The starting design is a 122-residue nanobody (VHH) modelled against a DNA-binding response regulator from Eubacteriales, whose sequence here may represent a single domain.

Target sequence: MRSIVVSMQNMLLSEAVARTLAETGEFRVEQVLPGKTSDTFSLCRAMQADILLMEVSRLPAYTLENRLKLIACVRKVMPSCKFVLLCDENVDPELAHRVMIVRQDRLIDAFLYASVTHAYLTAALDAL

Starting nanobody sequence: QVQLVESGGGSVQPGESLRLSCQASGRTSSLDLMAWYRQAPGKQRELVARISIGGFTNYGDSAWGRFTISRDNTRNTVYLQMTSLNVEDTAVYYCNGLDFRRPILIDPKDYWGRGTQVTVSS

This is the structural model for those sequences.
Amino acid sequence: MRSIVVSMQNMLLSEAVARTLAETGEFRVEQVLPGKTSDTFSLCRAMQADILLMEVSRLPAYTLENRLKLIACVRKVMPSCKFVLLCDENVDPELAHRVMIVRQDRLIDAFLYASVTHAYLTAALDAL
Amino acid sequence: QVQLVESGGGSVQPGESLRLSCQASGRTSSLDLMAWYRQAPGKQRELVARISIGGFTNYGDSAWGRFTISRDNTRNTVYLQMTSLNVEDTAVYYCNGLDFRRPILIDPKDYWGRGTQVTVSS
């Protein structure tokens, strides 16, 4: 059973993702509360997270730049942790293209669009 | 499968310009990312420029301000306009294409051309 930390700006999305993954019986899921993004590093360590799944947006706590800085910190102490970004390609296609480049540069392990289905979400994370 | 074919390389003098082209074949839709890399003798391959299907560009340090990448999605072709060429730009230039196949966004398909030689000498 793999542990996953989920950090989303949208709390309904965070709860839906956490429920979907927990219902598989394959994941132990912990959510970072909105406004508590500074807790993400310590939560990853406490859980020995196998995967860190994070939403990116234009809001200051959720920018691609800040998420990448966090990833660099987590990678230094947890080199086997996998990193997945989620973005809304319909709302912000420029940000979605930047995430694609970040994946090509291998700074993250995967990315997801907000239009992801439950089945695709679980399949993509299982493949990591 | 996708094949990438570069053209437009050659020999020029310092200060001159060249335009490279790369045409993708064997696919009906455009690749998610297309790029130019170069490799000078005795050096590692380095990014020159990259462009997404939506037109977002990214430039390597050596190309910034002198080179321009563009693409024509209807022809599946990417271009590199090089200006103010100098001797340090002498290299084999490679076209690269990347396909982030849905629904699997984890393991993209990577394609490389055979390269085209650019030589800048007096």

Residues are numbered sequentially along each chain, not by an antibody scheme. The nanobody lays CDR1 and CDR2 against a target helix, with its Leu33 on target Met100, Ile101 and Gln104, and its Phe56 on target Glu94 and His97. Binder Ser52 hydrogen-bonds to target His97, while binder Arg50 hydrogen-bonds to target Gln104 and forms a salt bridge with target Asp105. CDR3 reaches across to a largely hydrophobic surface that includes target Phe111, Tyr120, Ala124 and Leu128.

All structures and outcomes are computed, and none has been confirmed by experiment. Each round makes substitutions in the best binder so far, the parent, and is compared with it.

In the first round, predicted binding after Leu33His/Asn58Asp is reduced. The variant has no reliable pose, so its contacts cannot be read. A polar histidine may be a poor replacement for a leucine resting on target Met100 and Ile101, but the new charge at binder position 58 could also contribute. The starting design remains the parent.

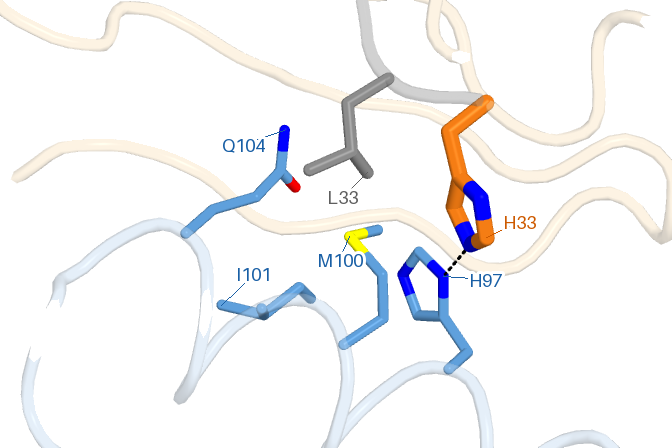
Leu33His beside target His97, Met100, Ile101 and Gln104, with the old side chain gray, the new one orange and target residues blue. Each close-up shows one of several predicted models, with close polar atoms joined by dashes; the text goes by what most predictions agree on, which may be fewer bonds.

Modelling of the second round suggests that, with Gly54Pro/Phe56Tyr/Pro108Phe, the binder gains affinity. Tyr56 keeps an aromatic ring against target Glu94 and His97 and extends to target Pro93. Binder position 108 trades target Arg103 for Arg106, whose guanidinium group can pair well with a phenyl ring. Pro54 makes no persistent contact, though it may stiffen CDR2. The credit cannot be divided, and all three substitutions are carried forward.

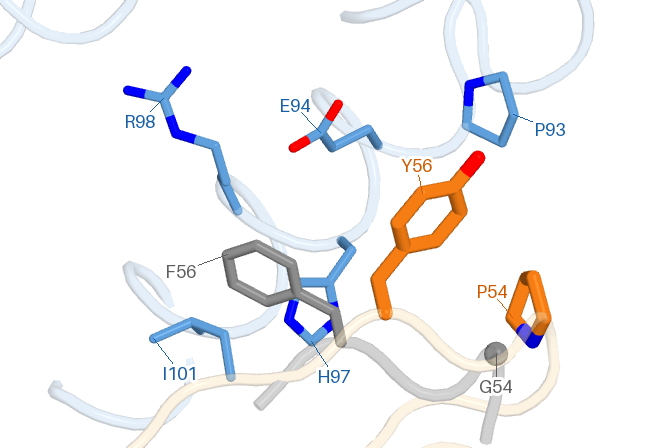
Phe56Tyr and Gly54Pro near target Pro93, Glu94, His97, Arg98 and Ile101.

If Asn58Ser is made, as in round three, the binder is expected to bind better. The asparagine lies against target Ile101, whereas the serine only grazes that residue and target His97. Less contact does not itself explain a gain, but a smaller side chain may spare a polar amide an unfavorable place beside the isoleucine. Ser58 is kept.

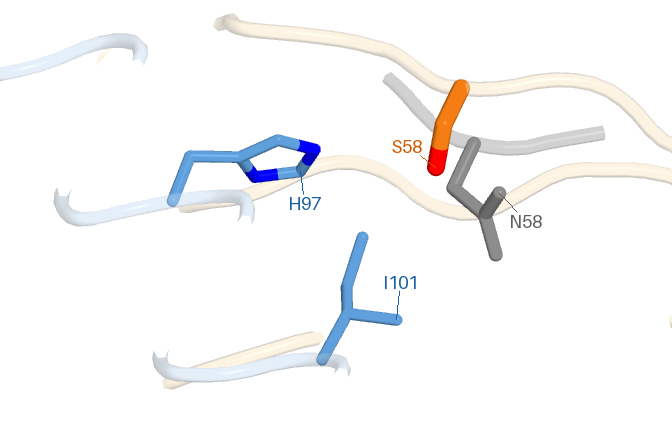
Asn58Ser beside target His97 and Ile101.

The Leu98Pro/Leu105Val variant of round four looks, in the model, like a better binder than the parent. Pro98 meets target Gln104 as the leucine did, but Val105 gives up target Phe111 and Tyr113, and binder Ile106 loses several contacts. Elsewhere, binder Asp32 comes to rest on target Met100 and hydrogen-bonds to target Tyr113, while binder Pro54 reaches target Pro93. The benefit may therefore come from a reseating of the loops. Both substitutions are retained.

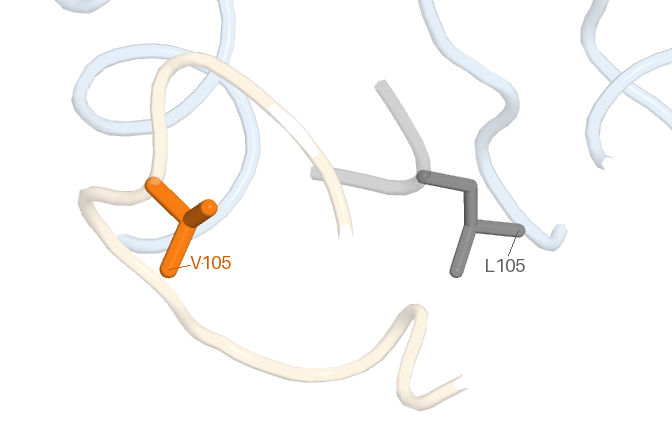
Leu105Val, with the old binder laid onto the new pose and no target residue close enough to be drawn.

Round five assesses Asp99Glu/Asp110Glu, whose predicted binding is stronger than the parent's. Each side chain keeps its charge and gains a methylene. Glu99 stays clear of the target, but Glu110 hydrogen-bonds to target Gln104, which the shorter aspartate only brushed. Binder Pro103 also gains a main-chain hydrogen bond with target Tyr113, and binder Asp32 and Arg102 settle against that tyrosine. These gains apparently outweigh the loss of salt bridges from binder Asp107 to target Arg103 and Arg106. The variant becomes the parent.

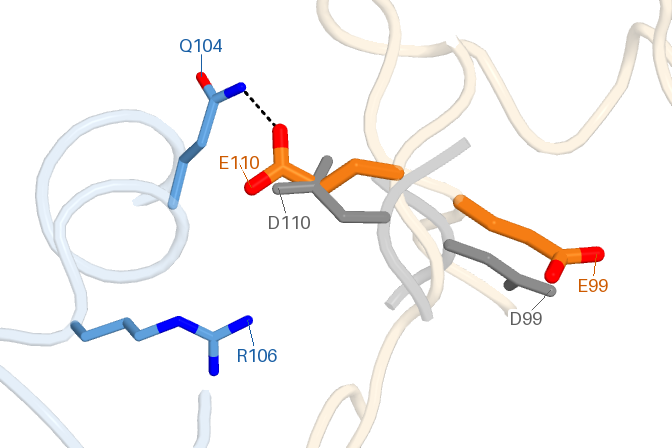
Asp110Glu and Asp99Glu, shown with target Gln104 and Arg106.

In round six, Tyr56Pro/Thr57Leu is predicted to leave the binder far less able to bind. Tyr56 covers target Pro93, Glu94 and His97 and makes a backbone hydrogen bond with the histidine, whereas neither new residue holds any lasting contact. Binder Ser52 also loses its bond to target His97, and binder Asp32 leaves target Tyr113. Removing the ring is a likely cause, perhaps compounded by proline's constraint on the backbone. The pair is discarded.

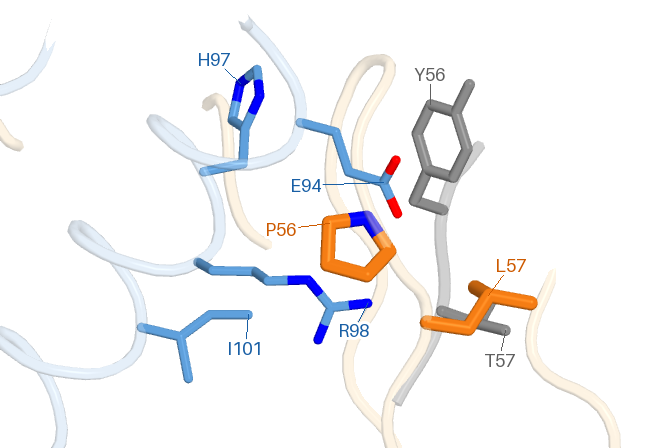
Tyr56Pro and Thr57Leu near target Glu94, His97, Arg98 and Ile101, with the old binder laid onto the new pose.

Predicted binding after Tyr56Glu, in round seven, is sharply reduced. The glutamate touches target Arg98 but sits close to the like charge of target Glu94, and it abandons target Pro93 and His97. The hydrogen bonds from binder Ser52 and Asp32 disappear again. This lone substitution shows that position 56 matters in the model, probably for its broad aromatic surface, with charge repulsion an added penalty here. Tyr56 stays.

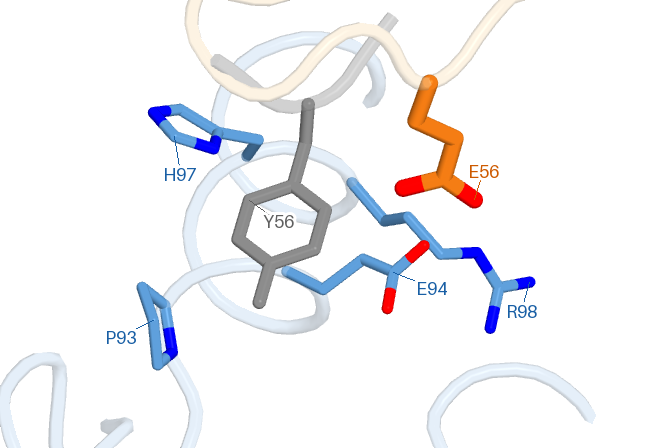
Tyr56Glu among target Pro93, Glu94, His97 and Arg98.

For round eight, modelling suggests that Ser52Asp/Pro98Ile/Ile106Leu costs the binder much of its affinity. Asp52 still hydrogen-bonds to target His97, and Ile98 still meets target Gln104. Leu106 keeps the backbone bond to target Arg103 but no longer contacts target Ala110, Ala124 and Leu128, so that hydrophobic patch may favor the β-branched shape of isoleucine. Binder Asp32 also parts from target Met100 and Tyr113. No single cause is isolated, and the parent stands.

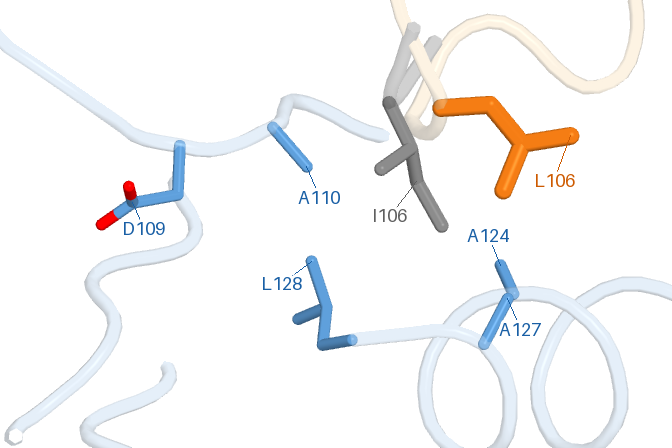
Ile106Leu near target Asp109, Ala110, Ala124, Ala127 and Leu128.

With Ser58Asn/Arg102Pro/Val105Ile, in round nine, the binder is expected to bind much worse. Asn58 returns to target Ile101, undoing an earlier favorable substitution, and Pro102 remains against target Tyr113. In the current parent, Val105 pairs main chains with target Phe111 and lies against both it and target Tyr113; Ile105 keeps only the phenylalanine. The hydrogen bonds from binder Asp32 and Ser52 are lost, and a new salt bridge from binder Glu110 to target Arg106 evidently does not compensate. None of the three is kept.

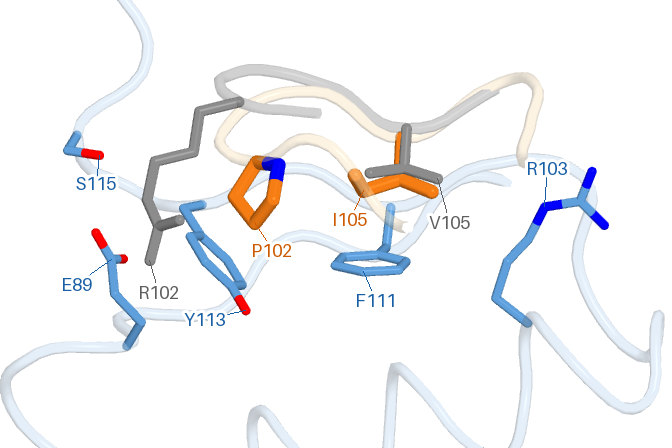
Val105Ile and Arg102Pro, shown with target Glu89, Arg103, Phe111, Tyr113 and Ser115.

The Phe100Leu/Ile106Val variant of round ten is modelled as a worse binder than the parent. Leu100 touches the same target residues as the phenylalanine, namely Met100, Arg103, Gln104 and Phe111, but Val106 loses all of isoleucine's contacts. CDR3 rearranges, with binder Arg101 moving onto target Tyr113 as binder Arg102 and Pro103 lose their hold there. Valine is β-branched too, so length may matter as well as shape at position 106, although Leu100 cannot be cleared. The parent is unchanged.

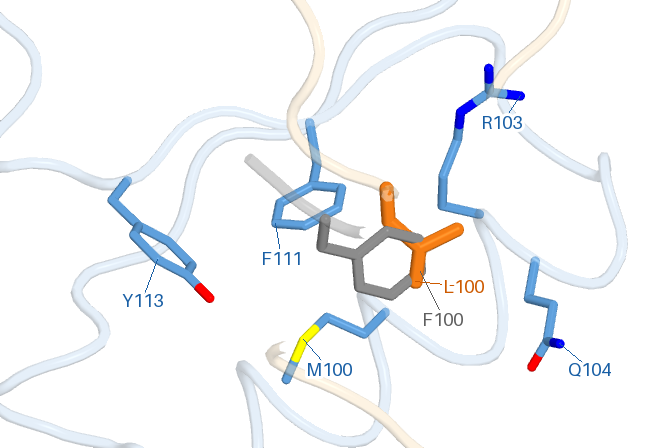
Phe100Leu among target Met100, Arg103, Gln104, Phe111 and Tyr113.

Round eleven examines Ser52Thr/Tyr56Leu/Thr57Asn, and its computed binding is far weaker than the parent's. Thr52 remains against target His97 but, despite its hydroxyl, forms no hydrogen bond. Leu56 only skims target Glu94 and Arg98, Asn57 makes no sustained contact, and binder Asp32 again leaves target Tyr113. The result suggests that hydrophobicity alone does not replace the ring at position 56. The variant is set aside.

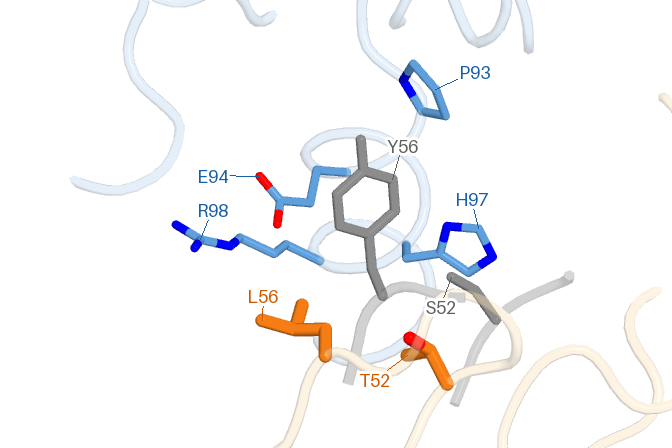
Tyr56Leu and Ser52Thr near target Pro93, Glu94, His97 and Arg98.

In round twelve, Ser58Lys/Pro103Trp/Phe108Gln is expected to leave the binder much less able to engage the target. No dependable pose emerges, so only the parent's contacts offer clues. Binder Pro103 fits against target Val116 and Tyr120, where tryptophan may be too large, and binder Phe108 spreads over target Arg103, Gln104 and Arg106, which glutamine would cover less well. Lys58 adds bulk and charge where a smaller residue was favored. All three are dropped.

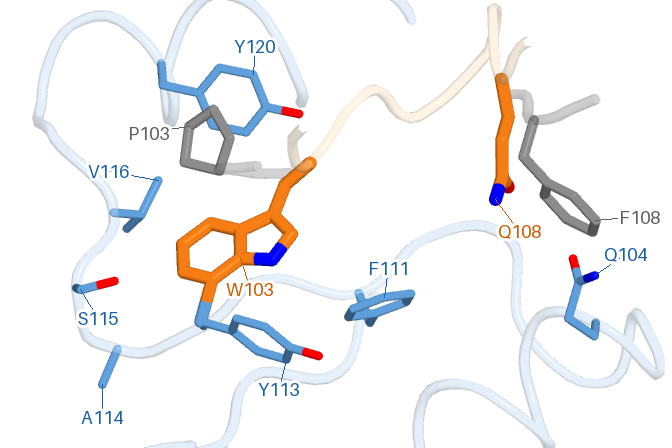
Pro103Trp and Phe108Gln, shown with target Gln104, Phe111, Tyr113, Ala114, Ser115, Val116 and Tyr120.

Predicted binding after Ser52Leu/Arg102Lys/Phe108Arg, in round thirteen, is greatly reduced, and the binder cannot be placed with confidence. Leu52 has no hydroxyl to offer target His97, and Arg108 would bring positive charge near target Arg103 and Arg106. Lys102 keeps its charge but lacks the flat guanidinium group that may suit target Tyr113. Any of these could contribute, and the parent is retained.

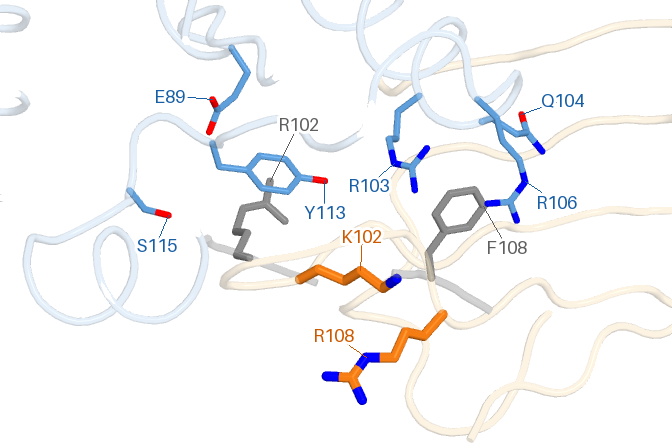
Phe108Arg and Arg102Lys near target Glu89, Arg103, Gln104, Arg106, Tyr113 and Ser115, with the variant laid onto the parent's pose.

Modelling of round fourteen suggests that, upon Ile51His/Ser52His, the binder suffers a large loss of affinity. Its pose is again unresolved. An imidazole at position 52 may crowd target His97, while Ile51 has so little target contact that its replacement more plausibly disturbs the nanobody's own packing. Neither histidine is adopted.

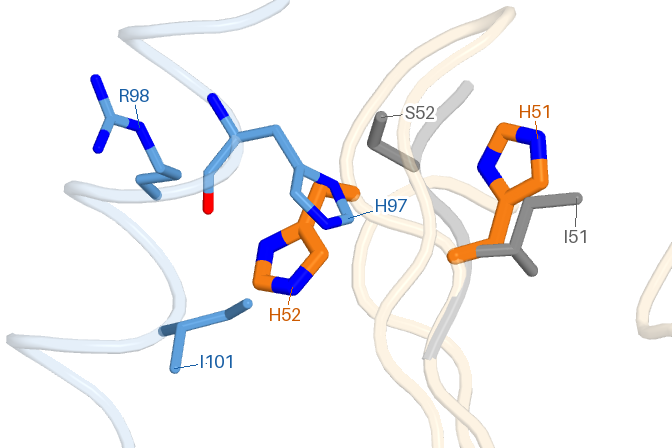
Ser52His and Ile51His near target His97, Arg98 and Ile101, with the variant laid onto the parent's pose.

If Ser52Phe/Tyr56Asn is made, as in round fifteen, the binder is predicted to bind far worse. There is no trustworthy pose to inspect, but the pair alters both residues that hydrogen-bond to target His97. Putting a ring in place of the small serine apparently cannot make up for removing one at position 56. The parent stays.

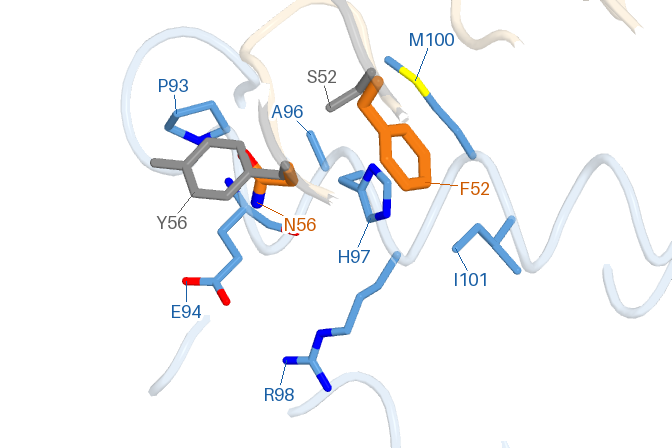
Tyr56Asn and Ser52Phe near target Pro93, Glu94, Ala96, His97, Arg98, Met100 and Ile101, with the variant laid onto the parent's pose.

The Ile51Phe/Ser52Arg/Ile104Leu variant of round sixteen looks, by prediction, like a much worse binder than the parent. It too lacks a settled pose. Arg52 and Phe51 add bulk near target His97, and Leu104 reshapes a side chain that rests on target Leu112 and Ala124. Their separate effects are unknown, and none is carried forward.

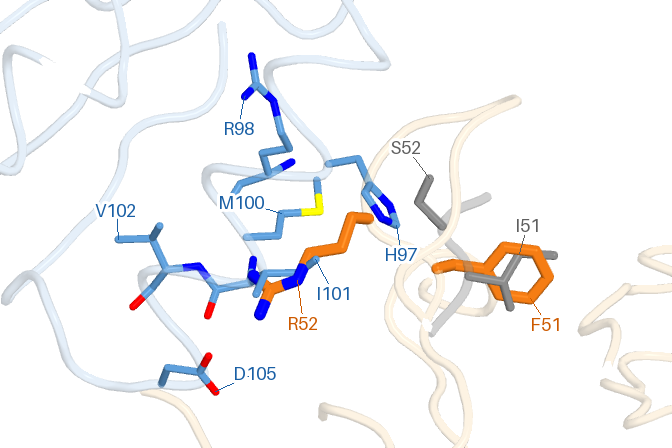
Ser52Arg and Ile51Phe near target His97, Arg98, Met100, Ile101, Val102 and Asp105, with the variant laid onto the parent's pose.

The best design overall is that of round five, which carries Gly54Pro/Phe56Tyr/Asn58Ser/Leu98Pro/Asp99Glu/Leu105Val/Pro108Phe/Asp110Glu. Its interface is modelled with confidence, and it is predicted to bind far better than the starting design.

Final nanobody sequence: QVQLVESGGGSVQPGESLRLSCQASGRTSSLDLMAWYRQAPGKQRELVARISIPGYTSYGDSAWGRFTISRDNTRNTVYLQMTSLNVEDTAVYYCNGPEFRRPIVIDFKEYWGRGTQVTVSS

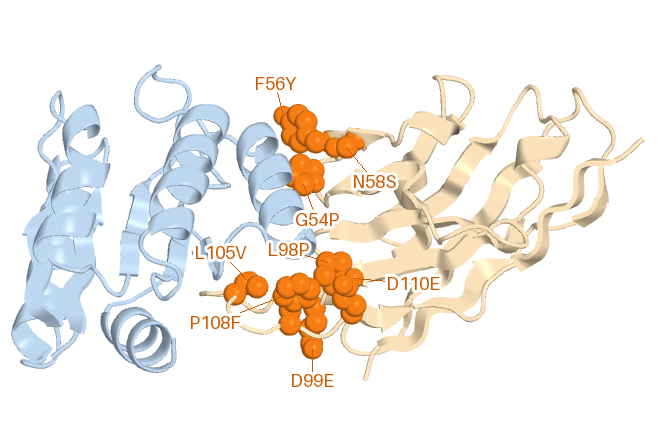
The whole final complex, with the target pale blue, the binder pale orange and the side chains that differ from the start as orange spheres.

Against the target helix, the predictions favor an aromatic residue at binder position 56, covering target Pro93, Glu94 and His97, and small serines at binder positions 52 and 58. Only the preferences at 56 and 58 rest on single substitutions, although every variant that replaces Ser52 fares far worse. Further along, the favored design sets hydrophobic Leu33 and Phe100 on target Met100, offers hydrogen bonds to target Gln104 from binder Arg50, Asn96 and Glu110, and pairs its Arg50 with target Asp105.

On the adjoining surface, the predictions favor a CDR3 whose Pro103 and Val105 bond main chain to main chain with target Tyr113 and Phe111. Its isoleucines at 104 and 106 cover the hydrophobic patch around target Ala124, and its aromatic Phe108 lies across target Arg103 and Arg106. Binder Asp32 should keep its hold on target Tyr113, which weakens in every unfavorable variant with a readable pose. The predictions argue against an acidic or non-aromatic residue at binder position 56 and, less directly, against added bulk at 52, positive charge at 108, and even conservative replacement of Ile106.